Interviewer: The target is a KilA-N domain-containing protein from Planktothrix.

Target sequence: MTSTLVFHSANDSPIGQRRGDGYFNATALCKAAGKKWSHYFENETTKEYLAALSENLGIEIIARNPLTGNPAMALIQVFQGGNKANLSVSGTWVHPQVAVHLAMWLSPEFAVQVTQWVVQWMSGTAQPQSSEPAQIKAWTPPELYPQMTQAEFEAIPIDEQWIYLETPQERKQRQRQELREIGYWTSRKYG

Starting minibinder: LSAEFYLAIQLILMGQPEKGEKIVEEMLKKMSKEERREVREKVREYAKVAPELFDKLLKKLEEAQ

Predicted complex (target, then binder):
């Protein structure tokens, strides 16, 4: 399940970013700039960029209506209609590097802004925005903690809440990264 | 503008200006006069928004004409 959204603002338009994997709502970015996602996606330079990024990261270019537990297996994820109560946002969601490239196509102003949001997300300093209208205040427990109540979640310190919002795949990715860091230190000892 | 150019700009934006500027400088060796003008004008747009990141590269591009 996708984790908590962080909301940014550009031209008085909200732009969602998934906290767990950093994916941006590309539909919202294009709307804020008065442009169309399809025009970006149709460009030959975009296709070249996406192919190069896909090869570099080992991630497919596009997936439509990915299943629950939504791994970051595609650079572009298209959702048509909300099949999950708290995965409410239809539209096109893109990998953070695709979001920066899209923003560069939109304008230099958006490129700088989106890059700052990506850097903040990578550093863990992005502040979640709770200004999105409540999704009818329906509580849905985190995937890894299906018995957790809203009260229990809200009692967790804000800087620790992200741990409980991880999907199983996000947790695996974080744990794998931690192991790579241990291996990096070990390899430096001999190399 | 090519995918390589956007990679270079992306590197500059994300805090690796030496890598990004080197990519642009190598690209200039392969570019036509018109392509160099397009690159220079695009970098000028970025320098208007974020001069601290792009003014150095812009000066190099203007000198290289």
């Amino acid at each position: 399940m996708t984790s908590t959204l962080v909301f940014h603002s550009a031209n008085d338009s909200p732009i969602g970013q998934r906290r767990g994997d950093g994916y941006f709502n590309a539909t919202a970015l294009c709307k804020a700039a008065g442009k169309k996602w399809s025009h970006y996606f149709e460009n030959e330079t975009t296709k070249e960029y996406l192919a190069a990024l896909s090869e570099n990261l080992g991630i497919e270019i596009i997936a439509r209506n990915p299943l629950t537990g939504n791994p970051a297996m595609a650079l572009i994820q298209v959702f048509q209609g909300g099949n999950k109560a708290n995965l409410s946002v239809s539209g096109t969601w893109v990998h953070p590097q695709v979001a920066v490239h899209l923003a560069m196509w939109l304008s230099p102003e958006f490129a700088v802004q989106v890059t700052q949001w990506v850097v903040q997300w990578m550093s863990g300093t992005a502040q979640p925005q709770s200004s999105e209208p409540a999704q009818i205040k329906a509580w849905t427990p985190p995937e890894l903690y299906p018995q957790m109540t809203q009260a229990e979640f809200e009692a967790i310190p804000i800087d620790e809440q992200w741990i409980y919002l991880e999907t199983p795949q996000e947790r695996k990715q974080r744990q794998r990264q931690e192991l790579r860091e241990i291996g990096y230190w070990t390899s430096r000892k001999y190399g | 503008l090519s995918a390589e150019f956007y990679l270079a700009i992306q590197l500059i934006l994300m805090g690796q200006p030496e890598k990004g500027e080197k990519i642009v400088e190598e690209m200039l060796k392969k570019m036509s006069k018109e392509e160099r003008r397009e690159v220079r004008e695009k970098v000028r747009e970025y320098a208007k928004v974020a001069p601290e990141l792009f003014d150095k590269l812009l000066k190099k591009l203007e000198e290289a004409q």

Designer: All structures and binding outcomes here are computed predictions, not laboratory measurements.

Interviewer: The first round is Gln10Leu/Leu13Tyr. Binder Gln10 hydrogen-bonds to target Tyr49 and the Gln97 backbone and rests against Val100, while binder Leu13 lies on target Ala111, Val112 and Thr115. Is the predicted effect on affinity positive, negative, or null?

Designer: Negative, and the binder has no reliable placement. Leucine cannot make glutamine's side-chain hydrogen bonds, and tyrosine may be too bulky at position 13. Either could be responsible. The starting design remains the incumbent, our best so far.

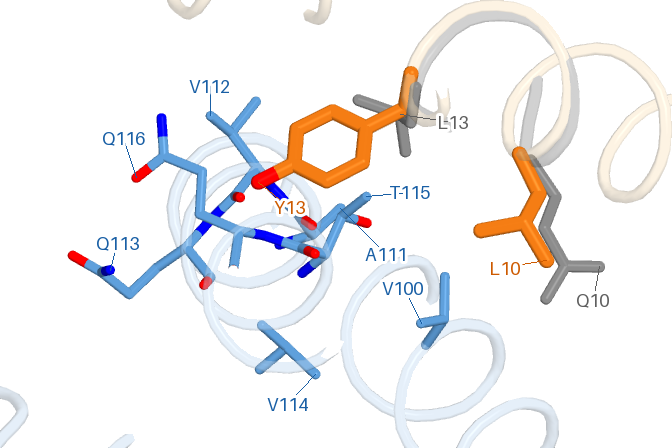
Gln10Leu/Leu13Tyr laid onto the earlier pose, with old side chains gray, new ones orange, and target residues including Val100, Ala111, Val112 and Thr115 blue. Only one of the repeated predictions is pictured each time, with dashes for its possible hydrogen bonds; the text counts only contacts that most of the models share.

Interviewer: In the binder's first helix, Ala3 grazes target Glu48 and Tyr49, and Leu13 meets target Ala111, Val112 and Thr115. Is Ala3Gln/Leu13Val predicted to weaken the interaction?

Designer: Yes, it weakens the modelled interaction and leaves the pose uncertain. Valine is shorter than leucine and less suited to a helix, which may matter, though the larger residue at position 3 could also contribute.

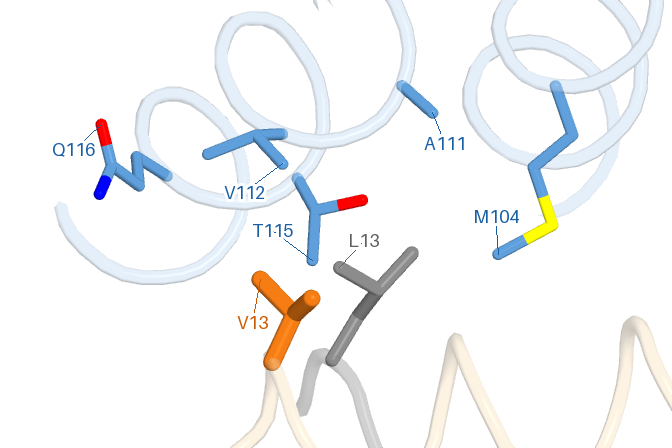
Leu13Val with target Met104, Ala111, Val112 and Thr115.

Interviewer: Binder Met14 touches target Thr115, and Tyr46, in the binder's third helix, covers target Pro108 and Ala111. True or false: Met14Phe/Tyr46Ile is expected to bind less tightly than the incumbent.

Designer: True, it is predicted to bind less tightly, with no dependable contacts to inspect. Isoleucine may be a poor substitute for a flat ring against proline, but this pair cannot tell us which mutation does the damage.

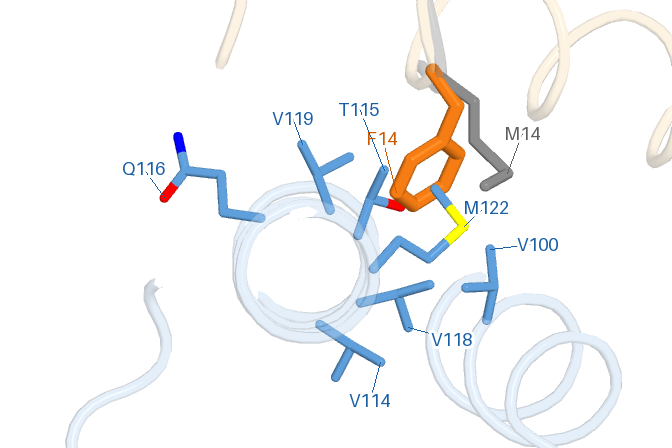
Met14Phe overlaid on the earlier pose, with target Val100, Thr115, Val118, Val119 and Met122.

Interviewer: Binder Tyr6 leans on target Met104, and the binder's loop residue Ala50 just reaches target Val112. Is the computed effect of Tyr6Arg/Ala50Gln positive, negative, or null?

Designer: Negative, and no clear binding arrangement emerges. Putting a charge where an aromatic ring meets methionine plausibly costs hydrophobic packing, and glutamine may also crowd the loop.

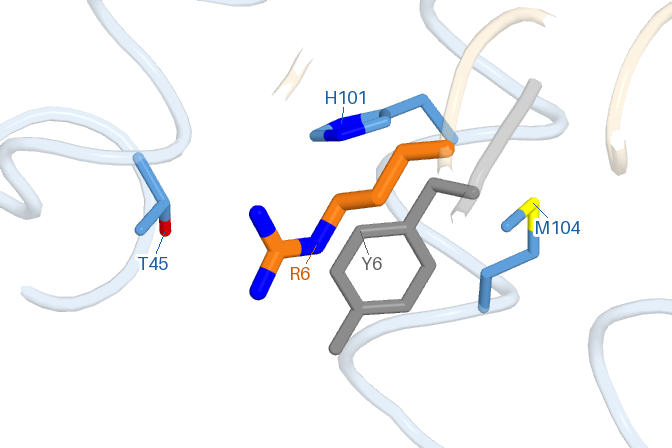
Tyr6Arg with target Thr45, His101 and Met104.

Interviewer: Leu13Tyr/Ala50Tyr replaces the binder leucine on target Ala111, Val112 and Thr115, along with the alanine at the edge of Val112. Does it weaken predicted binding?

Designer: Yes, predicted binding weakens, and the binder's position becomes doubtful. Both new rings would have to fit near target Val112, so crowding is a reasonable guess.

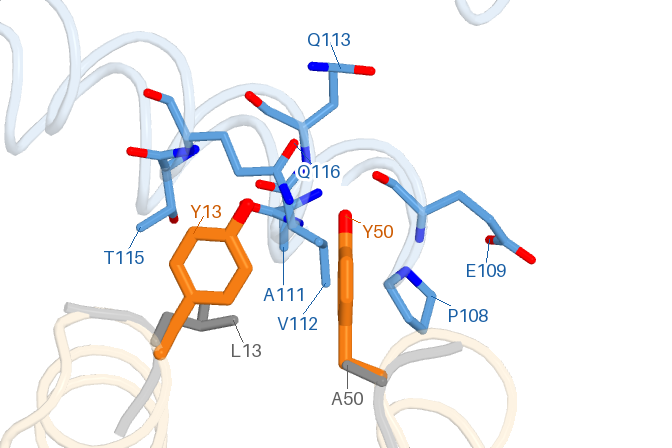
Leu13Tyr/Ala50Tyr superimposed on the earlier pose, with target Pro108, Ala111, Val112 and Thr115.

Interviewer: In the binder's first helix, Leu7 has no lasting target contact, and Met14 meets target Thr115. True or false: Leu7Phe/Met14Phe binds less tightly in the prediction.

Designer: False; it is predicted to bind more tightly and becomes the incumbent. Binder Phe7 lies against target Tyr49, Ala52 and Leu53, while binder Phe14 spreads over target Val100, Thr115, Val118, Val119 and Met122. The rings appear to cover largely hydrophobic patches that the old side chains left open, though their shares of the gain are unknown. This also casts suspicion on Tyr46Ile in the earlier pairing with Met14Phe.

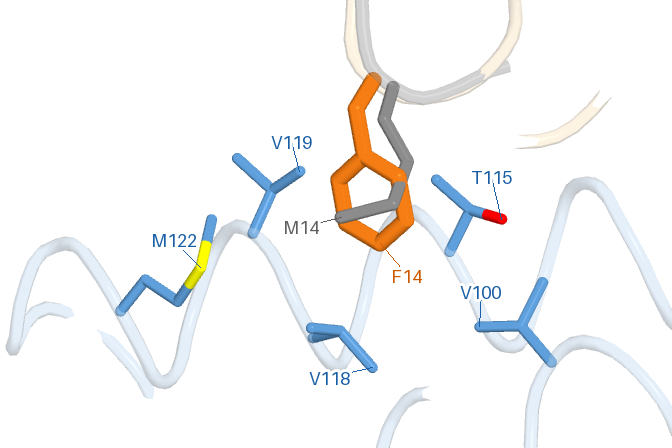
Met14Phe with target Val100, Thr115, Val118, Val119 and Met122.

Interviewer: In this incumbent, binder Gln10 still hydrogen-bonds to target Tyr49 and the Gln97 backbone and touches Val100. Is the predicted effect of Gln10Ile positive, negative, or null?

Designer: Strongly negative, with no trustworthy pose. This mutation comes alone, so the loss belongs to position 10. Isoleucine is nonpolar and branches close to the backbone, so it probably fails to supply the polar tip this site favors.

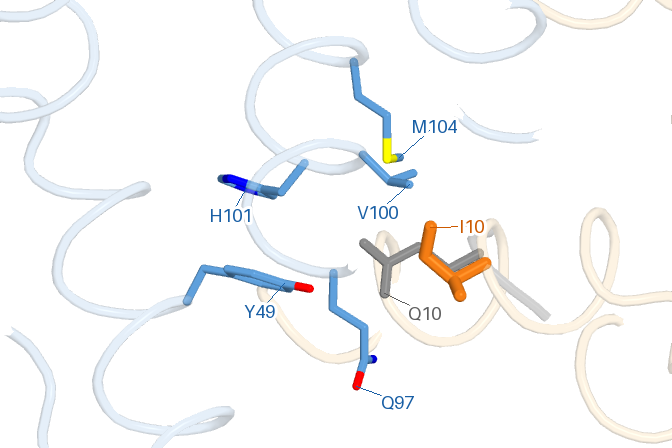
Gln10Ile laid onto the earlier pose, with target Tyr49, Gln97 and Val100.

Interviewer: Gln10Glu changes the same binder glutamine, the one contacting target Tyr49, Gln97 and Val100. Does it weaken the modelled interaction?

Designer: No, the predicted interaction is essentially unaffected, and the incumbent keeps Gln10. Glutamate retains the hydrogen bond to target Tyr49 and settles against Tyr49 and Met104, while the Gln97 and Val100 contacts drop away. Having glutamine's length and a polar end, it seems to make an even trade.

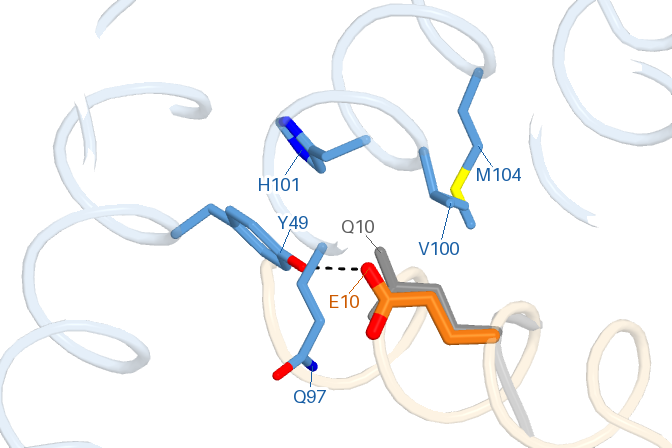
Gln10Glu, the old binder laid onto the new pose, with target Tyr49, Gln97 and Met104.

Interviewer: Leu1, at the binder's tip, brushes target Thr45. Binder Phe14 covers target Val100, Thr115, Val118, Val119 and Met122. True or false: Leu1Arg/Phe14Met is expected to bind less tightly than the incumbent.

Designer: True, its predicted binding is weaker. Binder Arg1 finds no stable partner, and Met14 reaches only target Val118. The shrunken coverage at position 14 is the likelier cause, although the arginine's effect is not separated out.

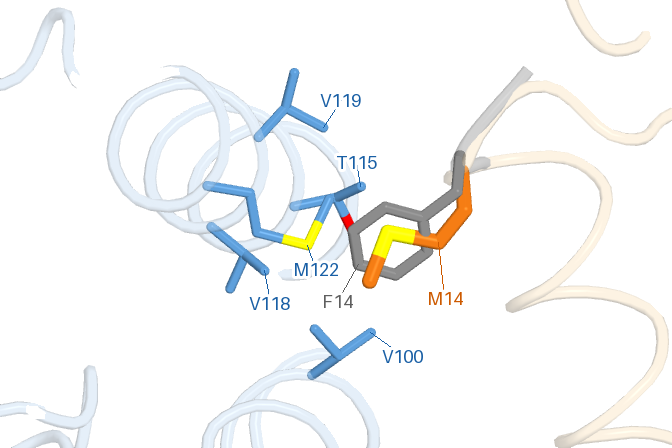
Phe14Met with target Val100, Thr115, Val118, Val119 and Met122.

Interviewer: Gln10Ser puts a hydroxyl where the binder's glutamine meets target Tyr49, Gln97 and Val100. Is the effect on computed affinity positive, negative, or null?

Designer: Negative by a wide margin, and the complex is poorly defined. Serine can hydrogen-bond but is probably too short to reach these partners. Taken with isoleucine and glutamate, it suggests that position 10 needs both length and polarity.

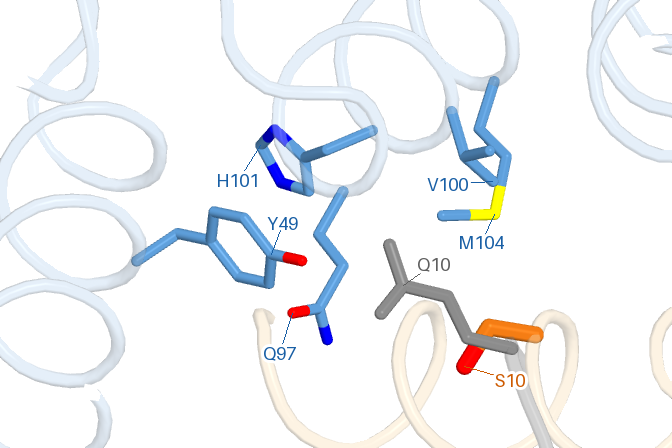
Gln10Ser with target Tyr49, Gln97 and Val100.

Interviewer: Glu45, in the binder's third helix, makes only glancing contact with target Pro108. Is Glu45Tyr predicted to weaken the interaction?

Designer: Yes, severely, and the binder cannot be placed with any assurance. So faint a contact does not explain the loss. The missing charge or the added bulk might matter.

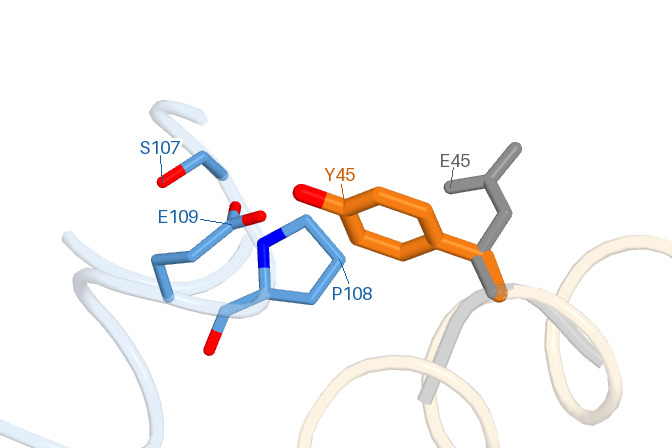
Glu45Tyr overlaid on the earlier pose, with target Ser107, Pro108 and Glu109.

Interviewer: Phe14Asn/Ala50Ser changes the binder ring on the target patch around Val118 and Val119, plus the alanine skimming target Val112. True or false: it binds less tightly in the prediction.

Designer: True, it is predicted to bind far less tightly, without a settled pose. Small, polar asparagine is presumably a poor cover for valines and methionine, though serine may add to the loss.

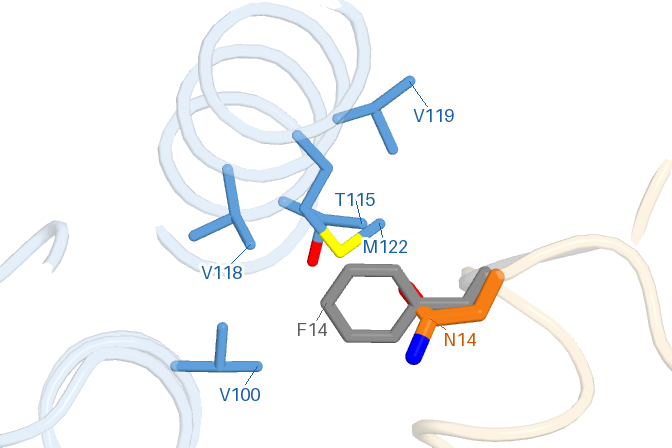
Phe14Asn superimposed on the earlier pose, with target Val100, Val118, Val119 and Met122.

Interviewer: Binder Phe7 sits on target Tyr49, Ala52 and Leu53. The binder's own Val49, in its third helix, contacts target Pro108, Glu109 and Val112. Is the predicted effect of Phe7Tyr/Val49Ile positive, negative, or null?

Designer: Strongly negative, and the new contacts cannot be read reliably. The additions are only a hydroxyl and a methyl group. Perhaps the hydroxyl is buried without a partner, or the isoleucine lacks room.

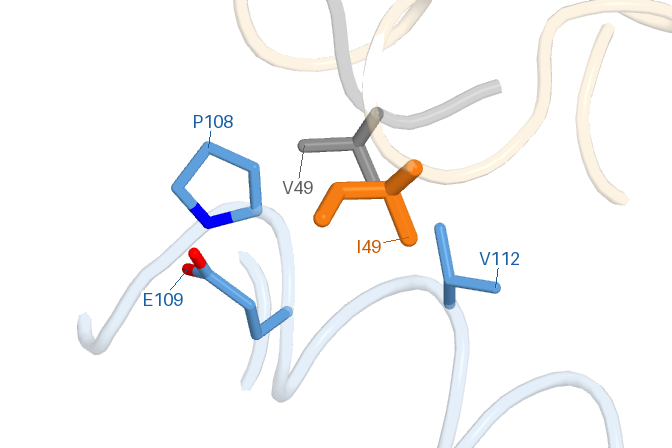
Val49Ile with target Pro108, Glu109 and Val112.

Interviewer: In the incumbent, binder Leu13 rests on target Val112 and Thr115, and binder Glu45 grazes target Pro108. Does Leu13Val/Glu45Trp weaken the modelled interaction?

Designer: Yes, predicted binding falls sharply, and no convincing pose remains. Valine at 13 and an aromatic residue at 45 each appear in an earlier losing variant, so shorter reach at one site and bulk or lost charge at the other are all candidates.

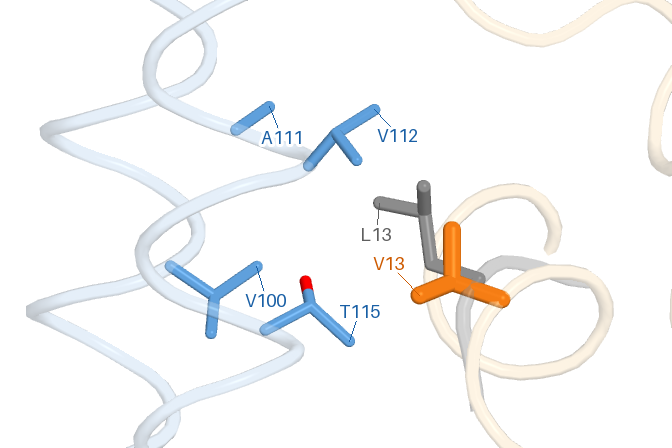
Leu13Val laid onto the earlier pose, with target Val100, Ala111, Val112 and Thr115.

Interviewer: Binder Gln10 hydrogen-bonds to target Tyr49 and the Gln97 backbone and touches Val100. Binder Tyr46 now lies on target Met104, Pro108 and Ala111. True or false: Gln10Glu/Tyr46Phe is expected to bind less tightly than the incumbent.

Designer: False; it is predicted to bind far more tightly, and both mutations carry forward. Binder Glu10 hydrogen-bonds to target Tyr49 and Gln97 and presses against Tyr49 and Met104. Binder Phe46 keeps the tyrosine's partners.

Since Gln10Glu alone is about neutral, Tyr46Phe makes the difference, at least with glutamate present. Removing the hydroxyl may let the ring sit against a nonpolar surface without the cost of stripping water from a polar group, but its unchanged contacts cannot confirm that.

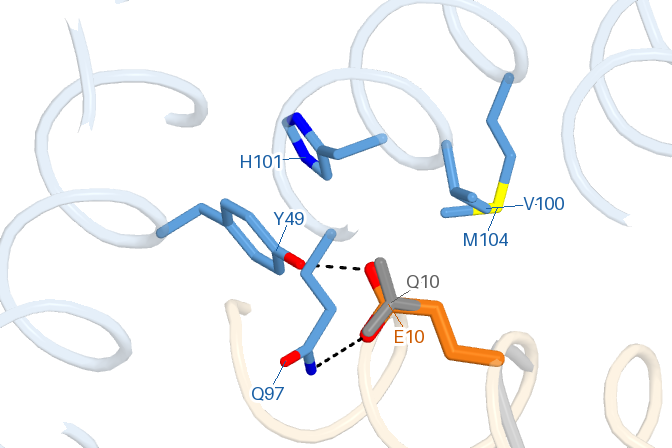
Gln10Glu, the old binder overlaid on the new pose, with target Tyr49, Gln97 and Met104.

Interviewer: In this new incumbent, binder Leu13 contacts target Thr115. Is the effect of Leu13Met on computed affinity positive, negative, or null?

Designer: Negative, and the drop is large. Methionine still touches target Thr115, so the contacts do not account for it. With tyrosine and valine also appearing only in losing variants, I suspect leucine's particular shape matters. Methionine is unbranched and more flexible, and may fill the space less well.

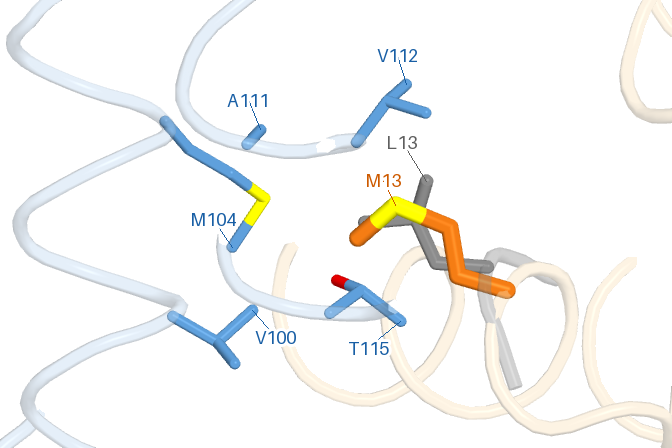
Leu13Met with target Met104, Val112 and Thr115.

Interviewer: Binder Phe7 covers target Tyr49, Ala52 and Leu53, while Gln16, in a binder loop, has no consistent target contact. Is Phe7Leu/Gln16Met predicted to weaken the interaction?

Designer: Yes, greatly, and the pose becomes unreliable. Leu7 makes no lasting contact in the starting design, so giving up the ring is the likely cause, though the loop mutation cannot be excluded.

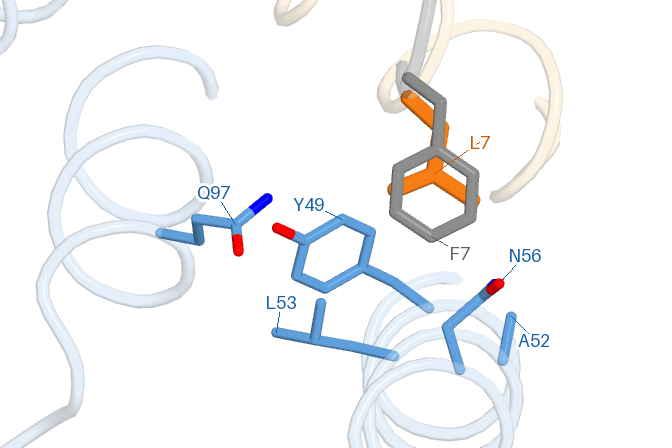
Phe7Leu with target Tyr49, Ala52 and Leu53.

Interviewer: Pro17, in the binder's second helix, has no regular contact with the target. True or false: Pro17Ile binds less tightly in the prediction.

Designer: False; it is predicted to bind more tightly and becomes the incumbent. Ile17 has no steady target partner either, but binder Leu13 gains a contact with target Met104. Replacing a rigid proline may let the binder's helices adjust, so the benefit is probably indirect.

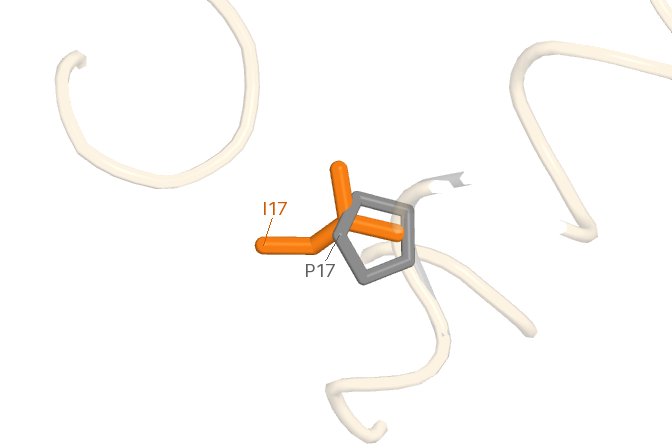
Pro17Ile, with no target residue close enough to be drawn.

Interviewer: Which design is best overall?

Designer: The one carrying Leu7Phe/Gln10Glu/Met14Phe/Pro17Ile/Tyr46Phe. It is predicted to bind far better than the starting design, with a confidently modelled interface.

Final sequence: LSAEFYFAIELILFGQIEKGEKIVEEMLKKMSKEERREVREKVREFAKVAPELFDKLLKKLEEAQ

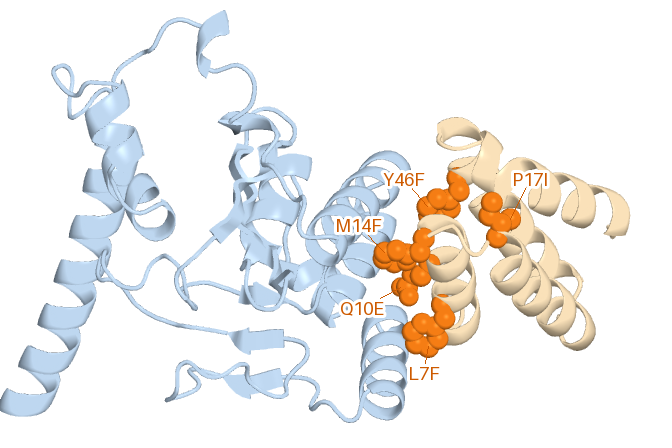
The whole final complex, with the target pale blue, the binder pale orange, and side chains that differ from the start as orange spheres.

Interviewer: What does this target want from a binder?

Designer: The predictions favor a mostly hydrophobic first helix built around a long polar side chain at position 10. Glutamate or glutamine there reaches target Tyr49 and Gln97. On either side, they favor phenylalanine: at binder position 7 for target Tyr49, Ala52 and Leu53, and at 14 for target Val100, Thr115, Val118, Val119 and Met122.

Binder Tyr6, Ile9 and Leu13 gather around target Met104, with the leucine also meeting Val112 and Thr115, although Ile9 is never varied. From the third helix, binder Phe46 covers target Met104, Pro108 and Ala111, and binder Val49 meets target Pro108 and Glu109. Outside the interface, isoleucine is favored over proline at 17.

The predictions argue most directly against a short or nonpolar residue at binder position 10, methionine at 13 and tyrosine at 45. On the weaker evidence of paired mutations, they also discourage replacing the phenylalanines at 7 and 14, losing the rings at 6 and 46, putting valine or tyrosine at 13, and enlarging positions 49 and 50.